# Redesigning a nanobody against ClpS

Target, the Clp protease adaptor ClpS from Williamwhitmania taraxaci: MEDLLDELNLKQVLVLHNDEVNEFVYVVDTLVEVCDHGSLQAEQCTLITHYKGKCNVKYGSLTRLKPIKDELNRRGLQATIENSLS

Starting nanobody: EVQLVESGGGLVQPGGSLRLSCAASGRTYSMPLMGWFRQAPGKGRELVASISSSSGVAYYPDSVEGRFTISRDNAKRMVYLQMNSLRAEDTAVYYCAAIRARLGGPDEVYWGQGTQVTVSS

Folding the sequences together gives this model.
């Protein structure tokens, strides 16, 4: 039962969106601190977001992702949780 | 003031290669991003590559991905653009740029003078 629920929950994705406000370096540092990115991953995600409009920054369960999304939003970033199955 | 100096442009046949160089000042080289843009006659400037000053992670638009490579040499404060498999549509003035970006917002860009690349038979 838990494995099935975990599999369904692992289908959520945390998405970072452009906001036209936050500086590149601030976004990179925030992804490292809040999303546990290595610096290369954080820089890649920030570049993709800047030029393409959004980037998937973390996959996981809603339970795991929601506090991360809320903290990103508190720090002024535009983050959403989306269902990777849809 | 911010100073960027491009070199390496020229005339090349389709399918050929060129390597562009950009000498940057310490202040310019320390900007969060460095990049190359190009402007074809009658067109606006478009990004062809950017590179993070801290990690060296690069971004390329689809039109040049796989053909162009941006790189840097920190000891010489140089940024390079290796252009392979050149096509006529790559003909443009190429500009080195130092970039302060806000996420998705307009970039604050410091421009070099440009170097002409012409791809012709």
């Amino acid at each position: 039962m838990e494995d099935l629920l975990d599999e369904l929950n692992l289908k959520q994705v945390l998405v970072l969106h452009n906001d036209e406000v936050n500086e590149f370096v601030y976004v990179v540092d925030t992804l490292v601190e809040v999303c546990d990115h290595g610096s290369l991953q954080a820089e890649q995600c920030t570049l993709i977001t800047h030029y393409k409009g959004k980037c998937n920054v973390k996959y996981g369960s809603l339970t795991r992702l929601k506090p991360i999304k809320d903290e990103l939003n508190r720090r002024g970033l535009q983050a959403t949780i989306e269902n990777s199955l849809s | 003031e911010v100073q960027l100096v491009e070199s390496g442009g020229g005339l090349v046949q389709p399918g050929g290669s060129l390597r562009l160089s950009c000498a940057a000042s310490g202040r310019t080289y320390s900007m969060p991003l460095m990049g190359w843009f190009r402007q074809a006659p009658g067109k606006g400037r478009e990004l062809v590559a950017s590179i993070s000053s801290s990690s060296g992670v690069a971004y390329y638009p689809d039109s040049v991905e796989g053909r162009f490579t941006i790189s840097r040499d920190n000891a010489k404060r140089m940024v390079y653009l290796q252009m392979n498999s050149l096509r006529a549509e790559d003909t443009a003035v190429y500009y080195c740029a130092a970039i302060r970006a806000r996420l998705g917002g307009p970039d604050e860009v410091y421009w070099g003078q440009g170097t002409q690349v012409t791809v012709s038979s």

The site combines an acidic target loop, Asn18 to Glu23, with helices bearing Phe24, Glu43, Leu47, His50 and Tyr51. The binder's CDR3 meets the loop and His50, while CDR2 lies against the helical surface. Numbering is sequential along each chain and follows no antibody scheme.

All structures and effects on binding here are computed rather than measured. Each design mutates the baseline, the best binder so far, and is compared with it.

## 1. Gly104Val

Q: Does Gly104Val weaken or strengthen the binder's predicted grip?

A: It weakens it greatly. The backbone of Gly104 in CDR3 hydrogen-bonds to target Asn18 and His50, and with valine the binder cannot be placed reliably. This close approach probably leaves no room for a side chain.

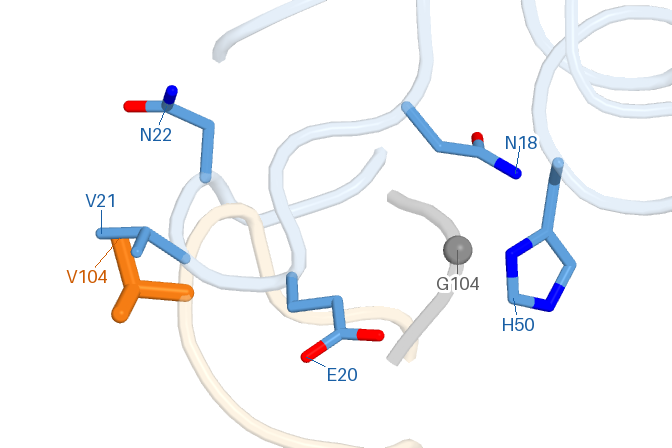
Gly104Val overlaid on the baseline pose, with the old residue gray, the new orange, and target Asn18, Glu20, Val21, Asn22 and His50 blue. Each close-up shows one of several predicted models, with close polar atoms joined by dashes; the discussion ignores those that don't recur across predictions.

## 2. Gly105Arg

Q: What happens to binding if we go with Gly105Arg?

A: Predicted binding gets weaker. Gly105 in CDR3 only grazes target Glu20 and His50. The mutant's placement is uncertain, so contacts cannot explain the loss.

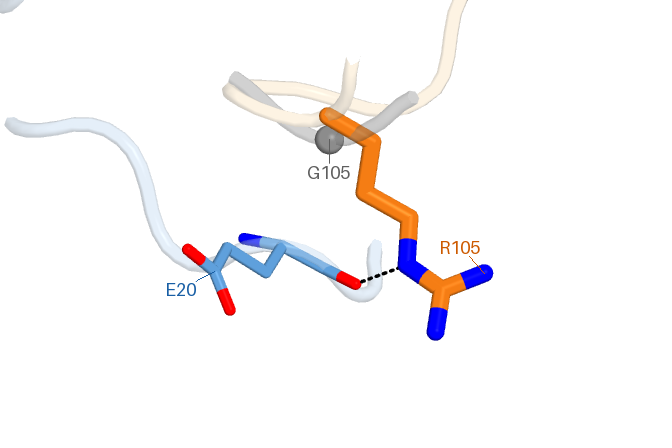
Gly105Arg beside target Glu20.

## 3. Leu103Lys

Q: Does the Leu103Lys design gain or lose affinity compared with the baseline?

A: It loses much of its predicted affinity. Leu103 in CDR3 nestles among target Asn18, Asp19, Val27, Thr49 and His50, and makes backbone hydrogen bonds with Asp19, Glu20 and Asn22. Lysine yields no dependable complex, plausibly because burying its charge is costly even beside an acidic loop.

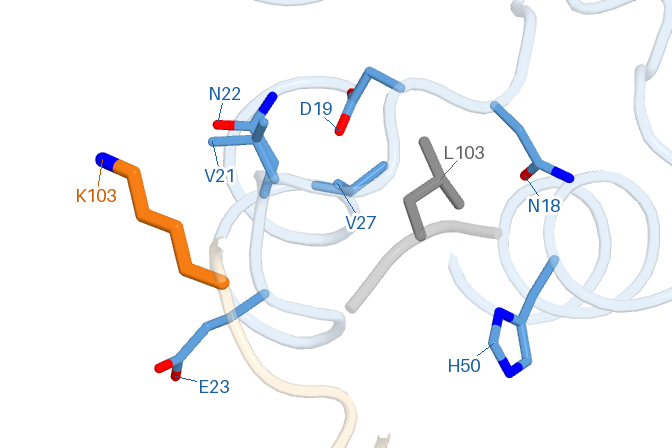
Leu103Lys overlaid on the baseline pose, among target residues including Asn18, Asp19, Val27 and His50.

## 4. Ser52Leu

Q: What does Ser52Leu do to binding?

A: It strengthens predicted binding, and this design becomes the baseline. Ser52 in CDR2 hydrogen-bonds to target Glu43, whereas leucine rests against target Phe24, Glu43 and Leu47. Covering this largely nonpolar patch appears to outweigh the lost bond. Elsewhere, binder Val57 loses contact with target Leu40 and Leu47, and binder Ala101 trades its backbone bond to target Phe24 for packing.

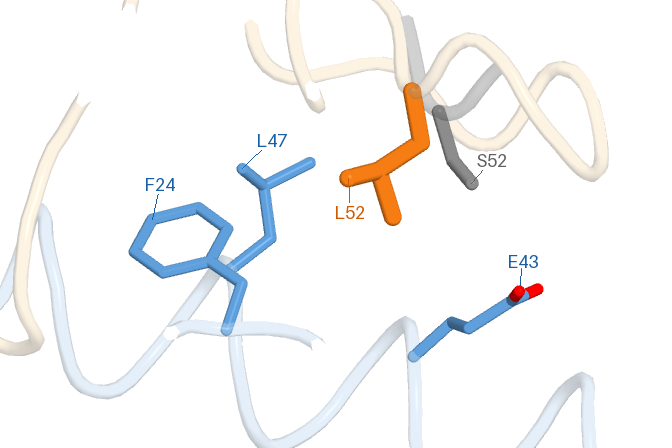
Ser52Leu with target Phe24, Glu43 and Leu47.

## 5. Arg100Lys

Q: Does Arg100Lys loosen or tighten the grip?

A: Neither; the modelled grip is essentially unchanged. Neither side chain keeps lasting contact with the target from this CDR3 position, and both are positively charged. The baseline retains arginine.

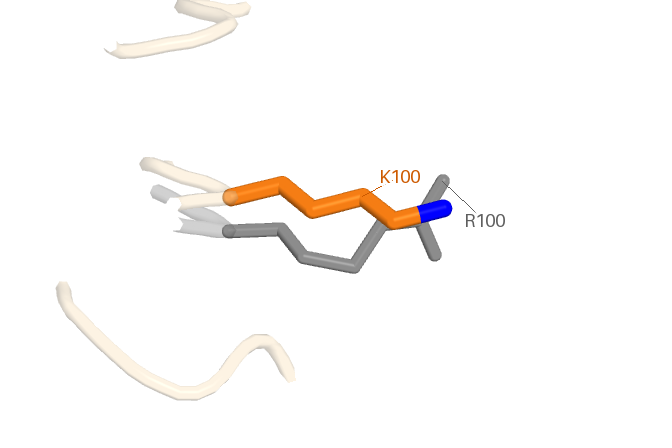
Arg100Lys, with no target residue near enough to draw.

## 6. Arg102Tyr

Q: What happens to binding with Arg102Tyr?

A: Predicted binding gets far weaker. Arg102 in CDR3 lies along target Val21, Asn22 and Glu23, forming a salt bridge with Glu23 and a hydrogen bond to the Val21 backbone. Its own backbone bonds to target His50. Tyrosine gives no trustworthy arrangement, suggesting that a rigid, neutral ring suits this acidic loop poorly.

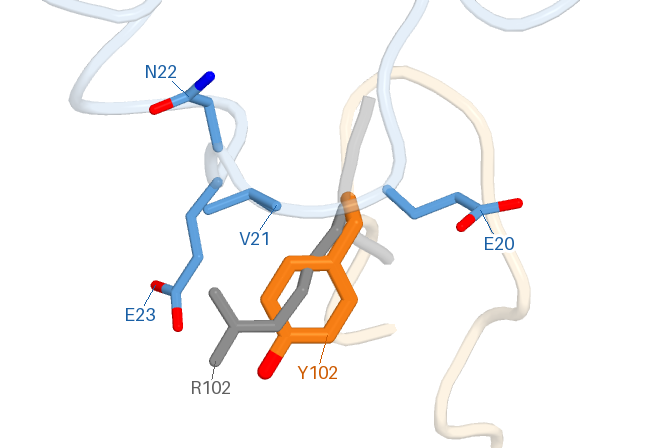
Arg102Tyr with target Glu20, Val21, Asn22 and Glu23.

## 7. Gly105Arg

Q: With Leu52 now in the baseline, does Gly105Arg gain or lose affinity?

A: It gains predicted affinity and is carried forward. Where glycine only brushes the target, arginine lies against target Glu20 and hydrogen-bonds to its backbone, perhaps helped by the loop's negative charge. Binder Arg102 loses its packing against target Glu23, and binder Asp107 its bond to target His50. Only Leu52 separates this from design 2, so a mutation's effect can depend on its background.

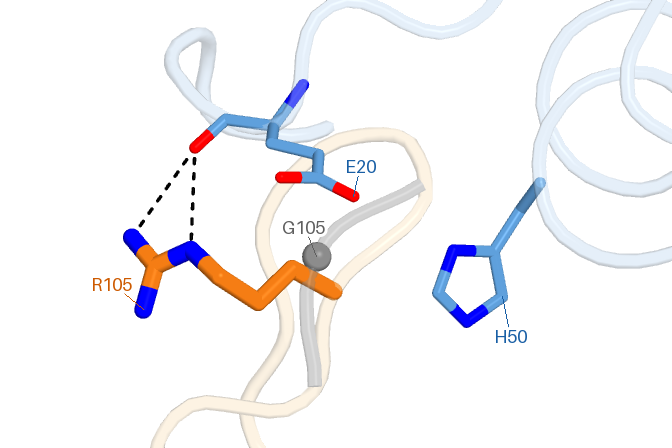
Gly105Arg with target Glu20 and His50.

## 8. Ala58Thr

Q: What does Ala58Thr do to binding?

A: It sharply weakens computed binding. Ala58 in CDR2 only skims target Gln44 and Leu47, and threonine skims just the latter. So small a change in contacts does not explain the drop.

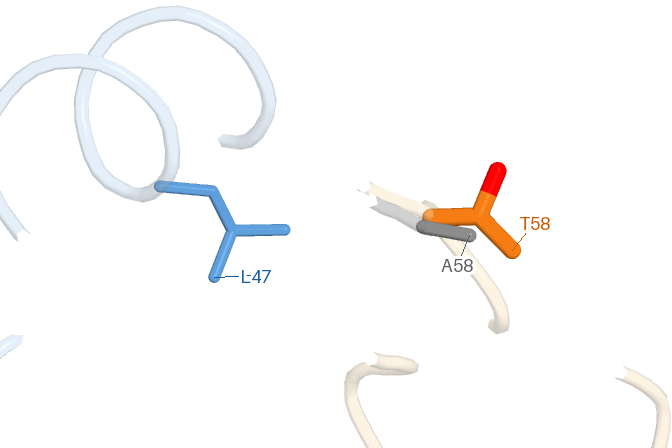
Ala58Thr beside target Leu47.

## 9. Gly104Arg

Q: Does Gly104Arg strengthen or weaken the grip?

A: It severely weakens the predicted grip. Glycine's backbone bonds to target Asn18 and His50 give way to an uncertain complex. Since valine and arginine fare alike, the position probably needs glycine's small size or backbone freedom.

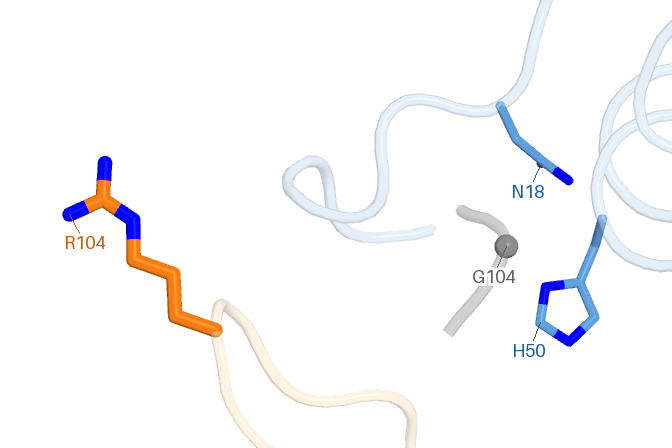
Gly104Arg overlaid on the baseline pose, with target Asn18 and His50.

## 10. Pro106Val

Q: What happens if we go with Pro106Val?

A: Predicted binding improves, and valine joins the baseline. Pro106 in CDR3 has no persistent target contact, and valine just reaches target His50. Binder Arg102 regains packing against target Glu23 but loses that salt bridge and its bond to target Val21, while binder Arg105 loses its bond to target Glu20. These contacts do not explain the gain, though removing proline's constraint may let the loop settle better.

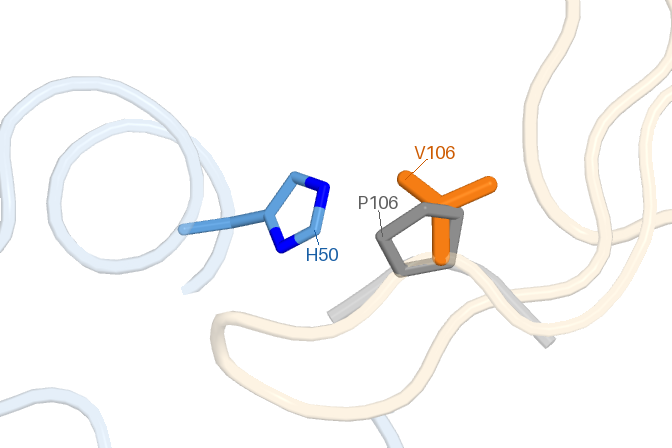
Pro106Val beside target His50.

## 11. Ala101Glu

Q: Does the Ala101Glu design gain or lose affinity?

A: It loses predicted affinity by a wide margin. Ala101 in CDR3 sits against target Phe24, and the mutant has no reliable placement. A larger, negative side chain is likely unwelcome between an aromatic ring and an acidic loop.

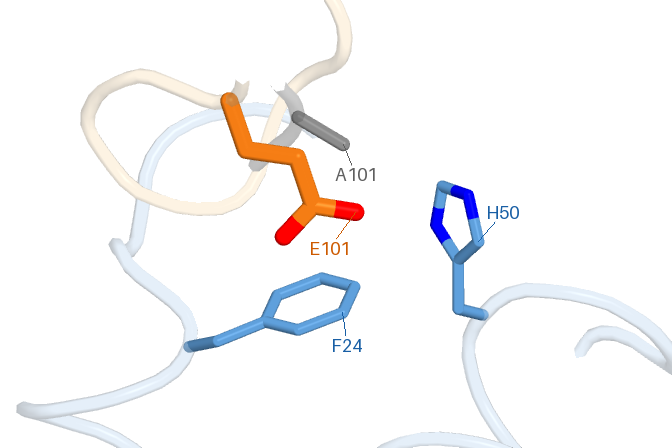
Ala101Glu overlaid on the baseline pose, with target Phe24 and His50.

## 12. Ser50Asn

Q: What does Ser50Asn do to binding?

A: It greatly weakens modelled binding. At this CDR2 position, both serine and asparagine touch target Tyr51 and hydrogen-bond to it. However, binder Tyr59 loses contact with target Lys52, so the larger amide may disturb its surroundings.

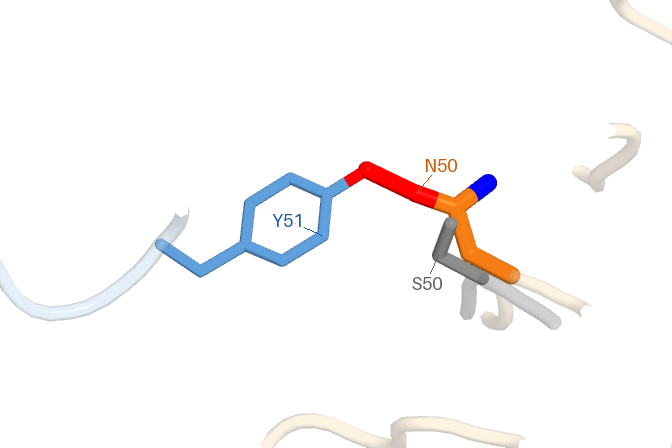
Ser50Asn beside target Tyr51.

## 13. Leu33Phe

Q: Does Leu33Phe tighten or loosen the grip?

A: The predicted grip becomes much looser. Leu33 in CDR1 contacts target Phe24, and phenylalanine also reaches target Leu47. Yet binder Ser54 loses its bond to target Glu43, and binder Ala101 its contact with target Phe24. The ring may crowd a patch that is already filled.

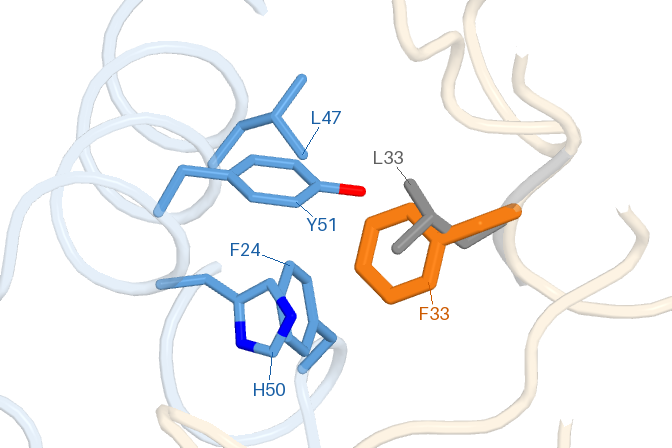
Leu33Phe with target Phe24, Leu47, His50 and Tyr51.

## 14. Ser50Ile

Q: What happens to binding with Ser50Ile?

A: It is predicted to get weaker. Isoleucine keeps serine's packing against target Tyr51 but cannot make the hydrogen bond. Asparagine keeps that bond and fares worse still, so serine's small size probably matters too.

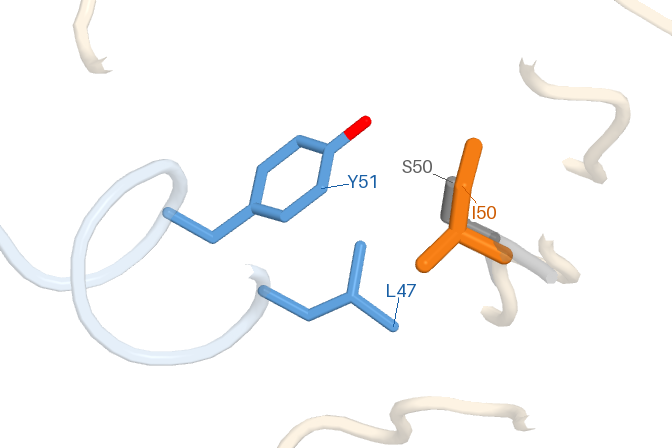
Ser50Ile with target Leu47 and Tyr51.

## 15. Asp107Ile

Q: Does Asp107Ile gain or lose affinity against the baseline?

A: Neither; predicted affinity is about the same, and aspartate stays. Asp107 in CDR3 no longer holds a steady target contact, and isoleucine adds none. Binder Arg102 recovers its salt bridge with target Glu23 while binder Ser54 loses its bond to target Glu43, changes that may cancel.

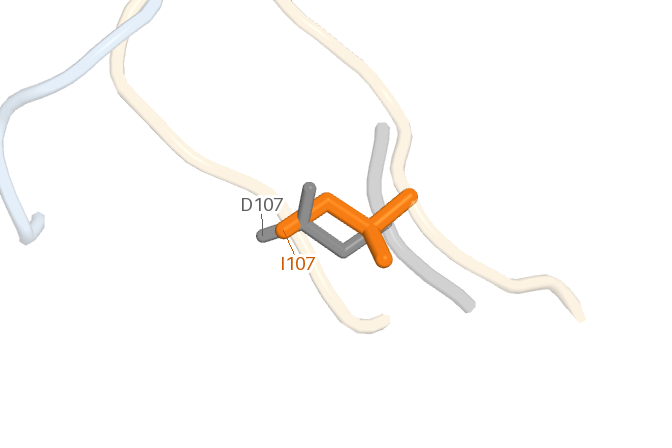
Asp107Ile, with no target residue near enough to draw.

## 16. Arg102Gln

Q: What does Arg102Gln do to binding?

A: It makes predicted binding far weaker. Glutamine keeps the backbone bond to target His50 but leaves Val21, Asn22 and Glu23 for Glu20. Binder Arg105 regains its bond to target Glu20, and binder Ser54 loses its bond to target Glu43. Together with tyrosine, this suggests that arginine's reach and charge matter even without a salt bridge.

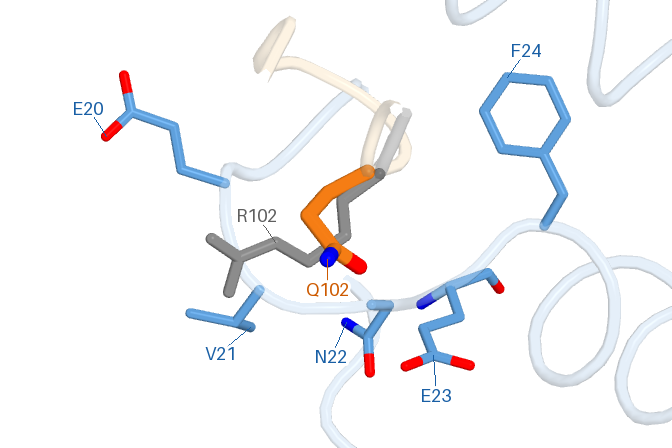
Arg102Gln with target Glu20, Val21, Asn22, Glu23 and Phe24.

## What ClpS wants from a binder

The best design is Ser52Leu + Gly105Arg + Pro106Val, confidently modelled and predicted to bind far better than the start: EVQLVESGGGLVQPGGSLRLSCAASGRTYSMPLMGWFRQAPGKGRELVASILSSSGVAYYPDSVEGRFTISRDNAKRMVYLQMNSLRAEDTAVYYCAAIRARLGRVDEVYWGQGTQVTVSS

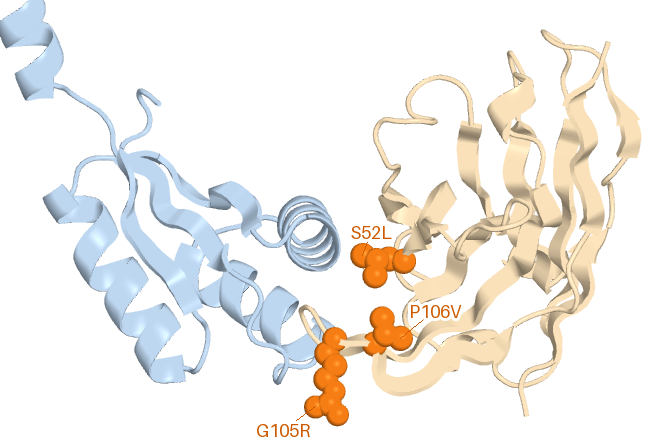
The final complex, with the target pale blue, the binder pale orange and the mutated side chains as orange spheres.

Along the target's acidic loop and His50, the predictions favor a CDR3 with long, positive Arg102, hydrophobic Leu103 and glycine at 104, all three making backbone hydrogen bonds. Arginine at 105 helps once Leu52 is present, and valine then does better than proline at 106. Binder positions 100 and 107 tolerate the mutations tried.

On the helical surface, they favor modest nonpolar side chains around target Phe24: binder Leu33, Leu52 and Ala101. Small, polar Ser50 suits target Tyr51, which binder Leu47 and Tyr59 also cover. Binder Ser54 and Ser55 hydrogen-bond to target Glu43, though neither is tested by mutation.

The predictions argue against a side chain at binder position 104, the charged replacements at 101 and 103, neutral ones at 102, and extra bulk at 33, 50 or 58.